# A minibinder against ferrous iron transport protein A

Ferrous iron transport protein A is a small bacterial protein associated with iron uptake. The site considered here comprises a protruding loop and the strands beside it.

Target sequence: MKKRRNCCRLHNLKSGQKARIRCHHAQGAVRQRLLDLGFVPESEINVIRRAPLGDPIQCKVANYCVTLRATEAQHIEVEVA

Starting minibinder: MEEEVRELMRLIMRRYGEYMIEQGFAFDEEEYDEGARIVLGALRRGDRERALRLLERAMREYRKLAEESEVLREGLERAERIYRRVKRRLQQ

The two are predicted to dock like this:
């Protein structure tokens, strides 16, 4: 699958990658959870670790430690530096 | 064999979770079971090759983390023993 040059979904980032949130495509409860956790446009995200099978994902958003399931992270569009 | 897969994946995820909790992350009990559900799903669909690849990936990641975490290192010998037994059965 081809992606835009500098955009991808958060669940595809590797451990140690940094990115900036562009938007997210979640709706309903998933959307509200992401907003409550600070996943808003322009926030910087650092993917700290991924669990051994890749899910869940440990990341930092605005210095807060957040564990996301891949099903949540797949809705977050990010821009990788 | 399913019981052994579950045992292995819960061991791996529990040790990983303990290590991440030390780093300030929340990790709940439901997440300890997620790895097992993924591998068992493949087995129940008859896809033994995928189940083996998933277990190999999990062990590879566990070994890497064990180099830097005593929590994971303490579980490594047991994880390796279970993994070898399951791998042997999956390759038959």
């Amino acid at each position: 699958m081809k992606k835009r040059r500098n955009c991808c979904r958060l669940h595809n980032l590797k451990s140690g990658q940094k990115a900036r949130i562009r938007c997210h495509h979640a709706q309903g409860a998933v959307r509200q959870r992401l907003l409550d956790l600070g996943f808003v446009p322009e926030s910087e995200i650092n993917v700290i670790r991924r669990a051994p099978l890749g899910d869940p994902i440990q990341c930092k958003v605005a210095n807060y430690c957040v564990t996301l399931r891949a099903t949540e992270a797949q809705h977050i569009e990010v821009e990788v530096a | 064999m399913e019981e052994e897969v579950r045992e292995l994946m819960r061991l791996i995820m529990r040790r990983y979770g303990e290590y991440m909790i030390e780093q300030g992350f929340a990790f709940d009990e439901e997440e300890y079971d997620e790895g097992a559900r993924i591998v068992l799903g493949a087995l129940r669909r008859g896809d033994r090759e995928r189940a083996l690849r998933l277990l190999e990936r999990a062990m590879r990641e566990y070994r890497k983390l064990a180099e830097e975490s005593e929590v994971l290192r303490e579980g490594l010998e047991r994880a390796e023993r279970i993994y070898r037994r399951v791998k042997r059965r999956l390759q038959q």

Binder helix 1 lies along target Arg49 to Pro52, and all three binder helices gather around target Leu53 in the loop. A binder loop carrying Phe25 rests on the strands. All structures and binding changes here come from computation, with none measured. Each step is compared with the current lead, which changes only when a variant improves on it.

## Helix 2 and the binder loop

Predicted binding after V39D is far weaker. Binder Val39, in helix 2, only grazes target Leu53, yet with aspartate the model finds no reliable complex. A charge in this nonpolar neighborhood may disturb the helical bundle itself.

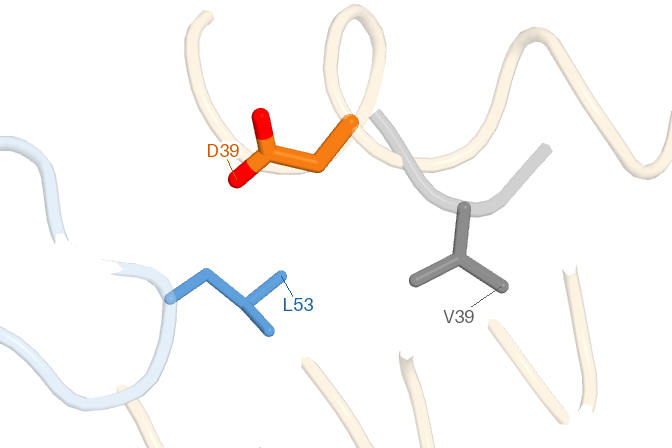
V39D overlaid on the earlier design's pose near target Leu53, with the old side chain gray, the new one orange and target residues blue. Dashes in these pictures mark polar contacts in a single prediction; the discussion ignores those that don't recur across predictions.

Put simply, F25V is predicted to make the binder stick much less tightly. Binder Phe25 spreads across target Ile48, Gln58, Cys59, Cys65 and Val66, whereas the valine variant has no dependable placement. A short, branched side chain probably covers this patch poorly.

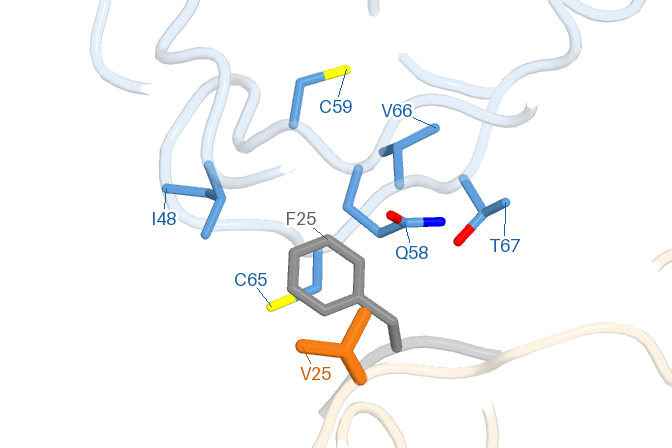
F25V overlaid on the earlier pose, with target Ile48, Gln58, Cys59, Cys65, Val66 and Thr67.

Due to A26P, the modelled interaction is reinforced. Proline keeps this loop position's backbone hydrogen bond to target Thr67 and may stiffen the loop in a useful shape. Elsewhere, binder Glu61 trades contact with target Pro52 for a hydrogen bond to the Leu53 backbone, while binder Tyr16 loses its bond to the target Arg50 backbone. This variant becomes the current lead.

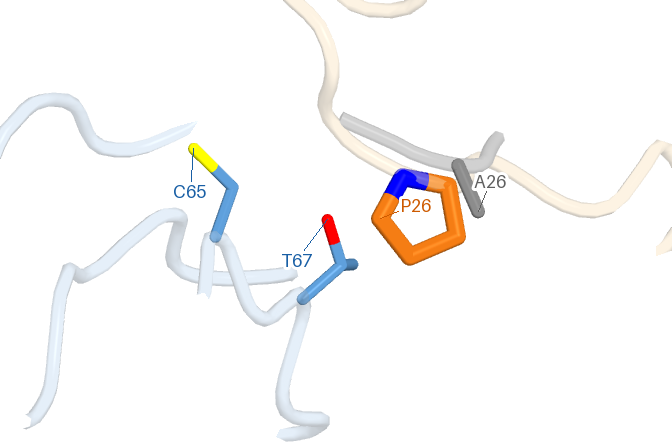
A26P beside target Cys65 and Thr67.

## The faces of helices 1 and 2

From what the model says, Y19I likely diminishes binding greatly. Binder Tyr19, in helix 1, lies against target Arg49, but isoleucine makes no lasting contact. Binder Ala58 and Glu61 also lose their hold on target Leu53. An aromatic face plausibly suits the long, flat-ended arginine better.

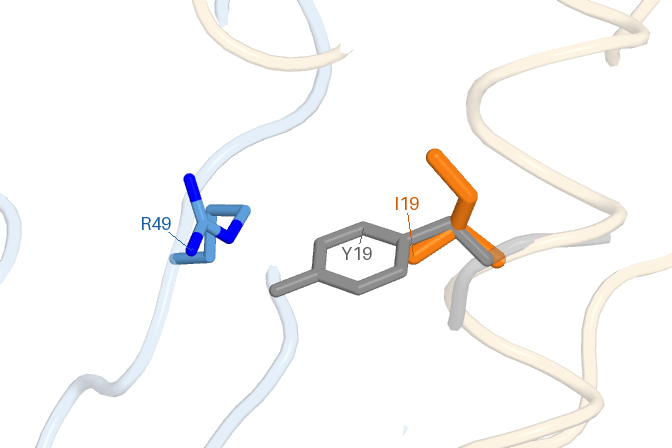
Y19I beside target Arg49.

G41S has essentially no expected effect on affinity. Neither glycine nor serine at this helix 2 position engages the target consistently, and the lead keeps glycine.

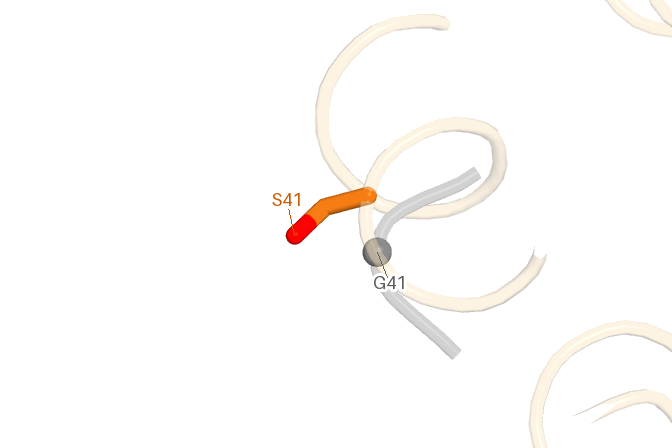
G41S, with no target residue close enough to draw.

Once E34V is made, the binder is predicted to grip more tightly than the current lead. Binder Glu34, in helix 2, sits near the similarly charged target Asp55. Valine instead nestles against target Asp55 and Arg69, so the gain probably reflects relieved repulsion and added packing. The replacement is carried forward.

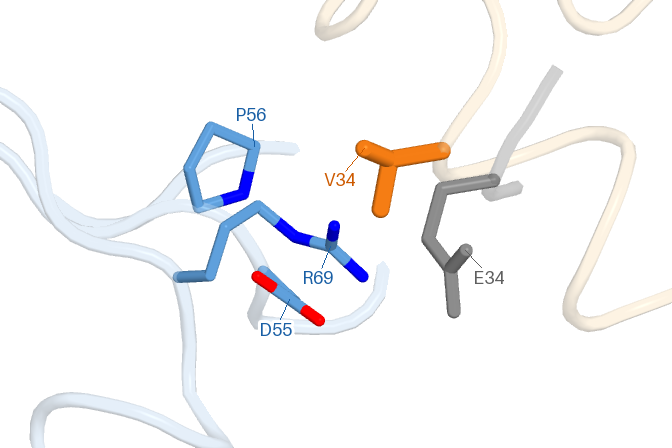
E34V with target Asp55, Pro56 and Arg69.

Computed binding after Y16E is far weaker. Binder Tyr16 lies along target Arg49 to Pro52 and hydrogen-bonds to Gln58 and the Ala51 backbone. With glutamate, no convincing complex emerges. The nearby arginines apparently cannot compensate for losing a ring that both covers the surface and presents a hydroxyl.

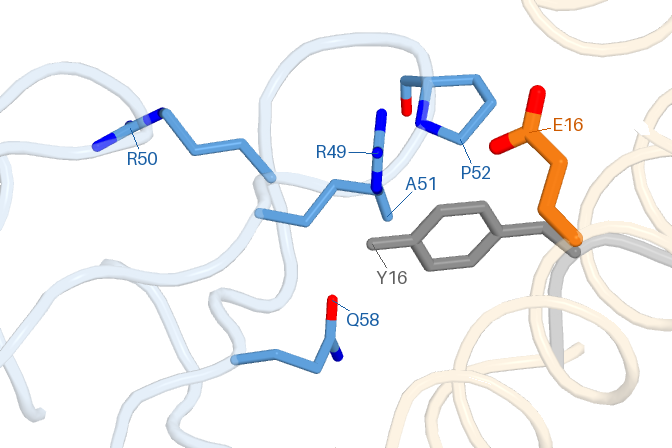
Y16E overlaid on the earlier pose, with target Arg49, Arg50, Ala51, Pro52 and Gln58.

## The strand patch and the Leu53 loop

F25A makes the binder stick less tightly in the model. Alanine retains contact with target Gln58 but gives up Ile48, Cys59 and Cys65, although binder Pro26 now reaches that last cysteine. Lost coverage is a likely cause, but size cannot be the whole story, since the larger valine fared worse against an earlier lead.

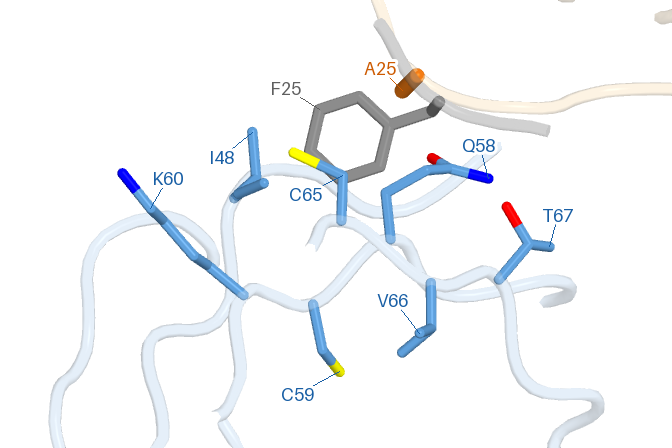
F25A facing the target patch around Ile48, Gln58, Cys59 and Cys65.

R57Q leaves the predicted interaction largely undisturbed. Binder Arg57, in helix 3, touches target Leu53 and hydrogen-bonds to its backbone. Glutamine preserves only the packing, which suggests that this bond is dispensable. The lead retains arginine.

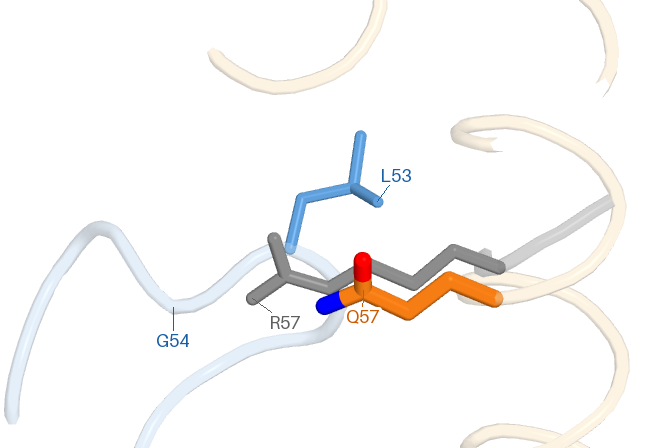
R57Q beside target Leu53 and Gly54.

According to the model, Y16F, R57Y and A58G together likely diminish binding sharply. Binder Phe16 covers the same target residues as tyrosine but, lacking the hydroxyl, bonds to neither Ala51 nor Gln58. Binder Tyr57 still touches target Leu53 without the backbone bond, and Gly58 only brushes the target loop. Binder Glu61 loses its bond too, while Tyr19 gains one to target Arg49. No single replacement can be assigned the loss.

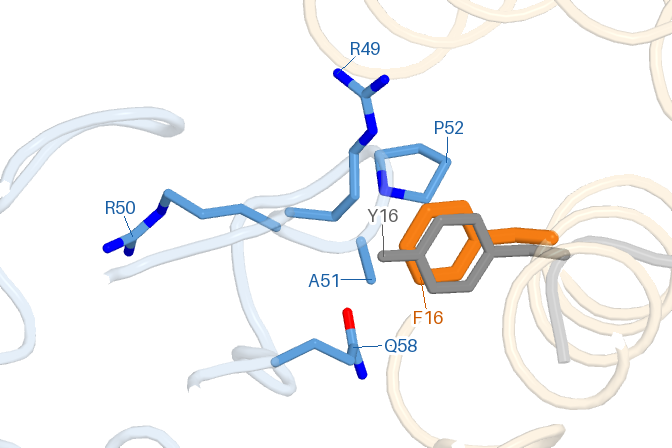
Y16F, from the triple variant, with target Arg49 to Pro52 and Gln58.

The expected effect of F25M on affinity is detrimental. Methionine reaches the same target residues as phenylalanine (Ile48, Gln58, Cys59 and Cys65), and binder Pro26 adds contact with the last of these. The contacts alone do not explain the decline, though a flexible chain may fit less snugly than a rigid ring.

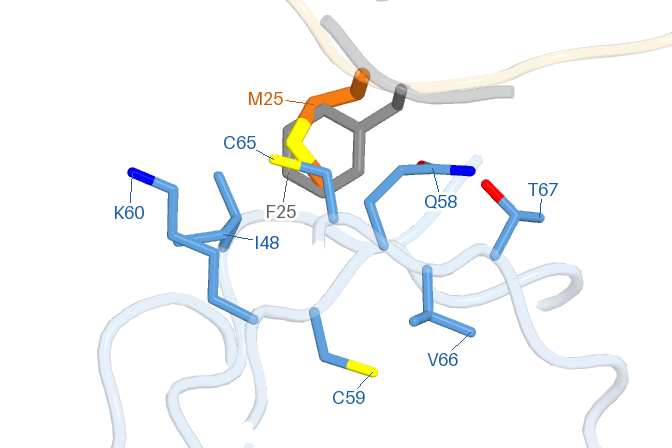
F25M against the target patch around Ile48, Gln58, Cys59 and Cys65.

Once M20Q, F25D and L54Y are made, the modelled grip is far looser than the current lead's. Binder Gln20 exchanges methionine's packing against target Arg49 and Gln58 for a hydrogen bond to Gln58. Binder Asp25 forms a salt bridge with target Arg49 but abandons Ile48 and both cysteines, while Tyr54 stays against target Leu53. Binder Glu31 gains a salt bridge to target Arg69, and Tyr16 loses its hydrogen bonds. The new polar pairs seem a poor trade, although the individual effects cannot be separated.

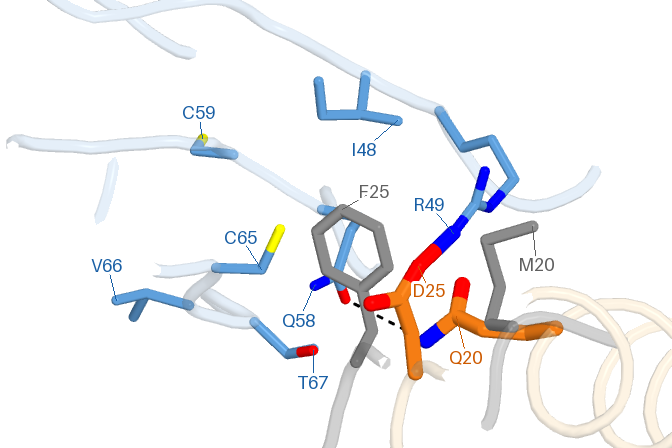
F25D and M20Q with target residues including Ile48, Arg49, Gln58 and Cys65.

Binding after F25H is predicted to be weaker. Histidine keeps target Ile48, Gln58 and Cys65 within reach but loses Cys59, and binder Pro26 again meets target Cys65. A smaller, more polar ring appears to suit this largely nonpolar patch less well.

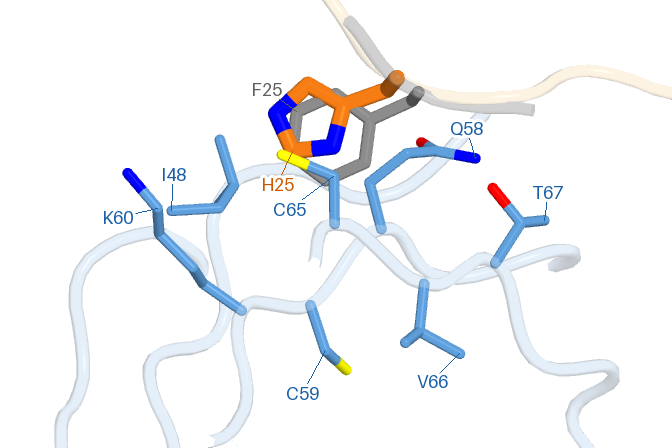
F25H facing the target patch around Ile48, Gln58, Cys59 and Cys65.

## Helix 3 and its neighbors

Put simply, R37A, R57Y and A58V together are expected to make the binder stick far less tightly. Alanine removes the positive charge of binder Arg37, in helix 2, from near target Arg69, which could help in principle. The other replacements alter side chains lying against target Leu53. Crowding there is possible, but the model cannot place this variant reliably, and the cause remains unresolved.

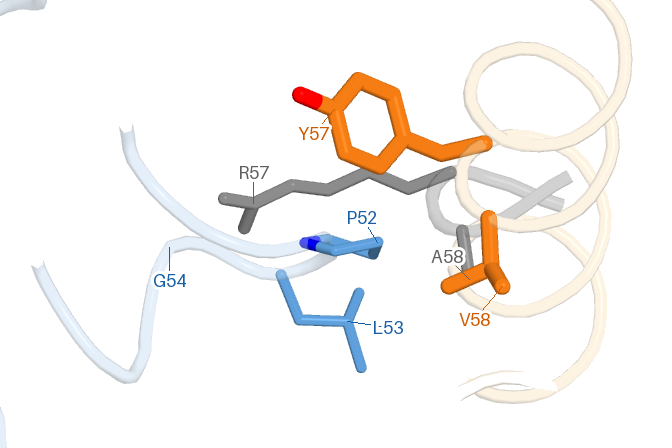
R57Y and A58V beside target Pro52, Leu53 and Gly54.

Due to L54F, the computed interaction is severely undermined. Leucine and phenylalanine at this helix 3 position both contact target Leu53, and the only contact lost is between binder Tyr16 and target Arg50. That hardly explains so large a drop, though the bulkier ring may distort the fit around the loop.

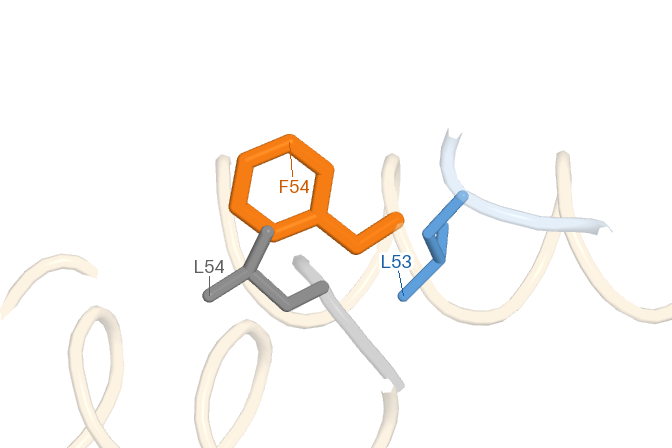
L54F beside target Leu53.

The model suggests that A58W greatly diminishes binding. Binder Ala58 sits directly against target Leu53, and tryptophan leaves no credible bound arrangement. The large indole probably takes up space that the target loop needs.

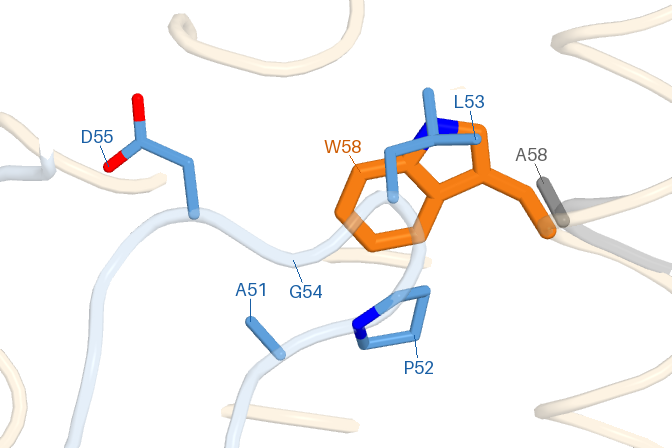
A58W overlaid on the earlier pose, with target Ala51 to Asp55.

Little or no effect on affinity is expected from E68D. Binder Glu68, in helix 3, forms a salt bridge with target Arg49, whereas the shorter aspartate has no persistent contact. This peripheral pairing seems to contribute little, and the lead keeps glutamate.

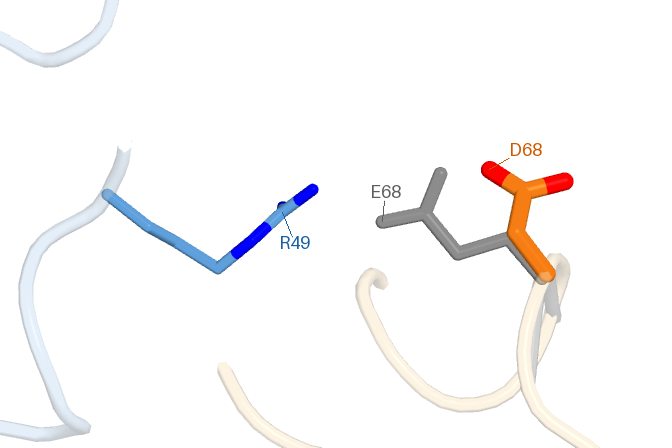
E68D near target Arg49.

With Y19W, E31F and L65M, the binder is predicted to grip more tightly than the current lead. Binder Trp19 rests against target Arg49, which Tyr19 only skims in that lead. Binder Phe31, in helix 2, extends glutamate's contact with target Pro56 to Thr67 and Arg69. Binder Met65 touches target Arg49 more lightly than leucine does. Aromatic faces against the arginines offer a plausible explanation, but no replacement is tested alone. All three are carried forward.

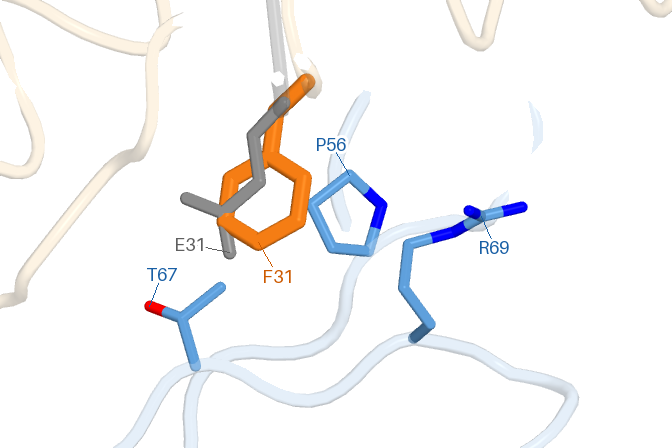
E31F, from the triple variant, with target Pro56, Thr67 and Arg69.

## The resulting complex

The best design overall combines Y19W, A26P, E31F, E34V and L65M. Its predicted binding is far stronger than that of the starting design, and its interface is modelled with confidence.

Final sequence: MEEEVRELMRLIMRRYGEWMIEQGFPFDEEFYDVGARIVLGALRRGDRERALRLLERAMREYRKMAEESEVLREGLERAERIYRRVKRRLQQ

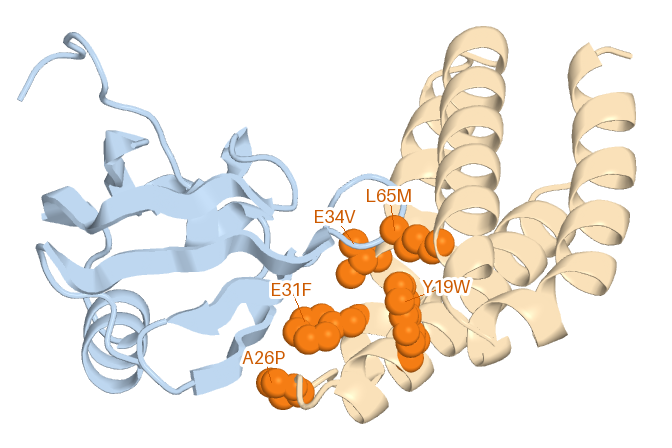
The whole final complex, with the target pale blue, the binder pale orange and side chains that differ from the start as orange spheres.

## What this target wants from a binder

The predictions favor a close, mostly nonpolar enclosure for target Pro52 and Leu53, supplied by binder Met9, Ile12, Met13, Ile38, Leu54 and Ala58. Position 54 does better with leucine than phenylalanine, and position 58 with alanine than tryptophan. Aspartate at nearby position 39 is best avoided.

On the strands, the predictions favor binder Tyr16, with its ring and hydrogen bonds, and Phe25, which outperforms every smaller, more flexible or more polar alternative tried. Proline is preferred at position 26.

At the edges, they favor valine over glutamate at binder position 34, beside target Asp55. Aromatic residues at binder positions 19 and 31 appear to suit target Arg49 and Arg69, although Trp19 and Phe31 are supported only jointly with Met65. Modest changes at binder positions 41, 57 and 68 make little predicted difference, so shape and nonpolar coverage appear to deserve priority over extra charge pairs.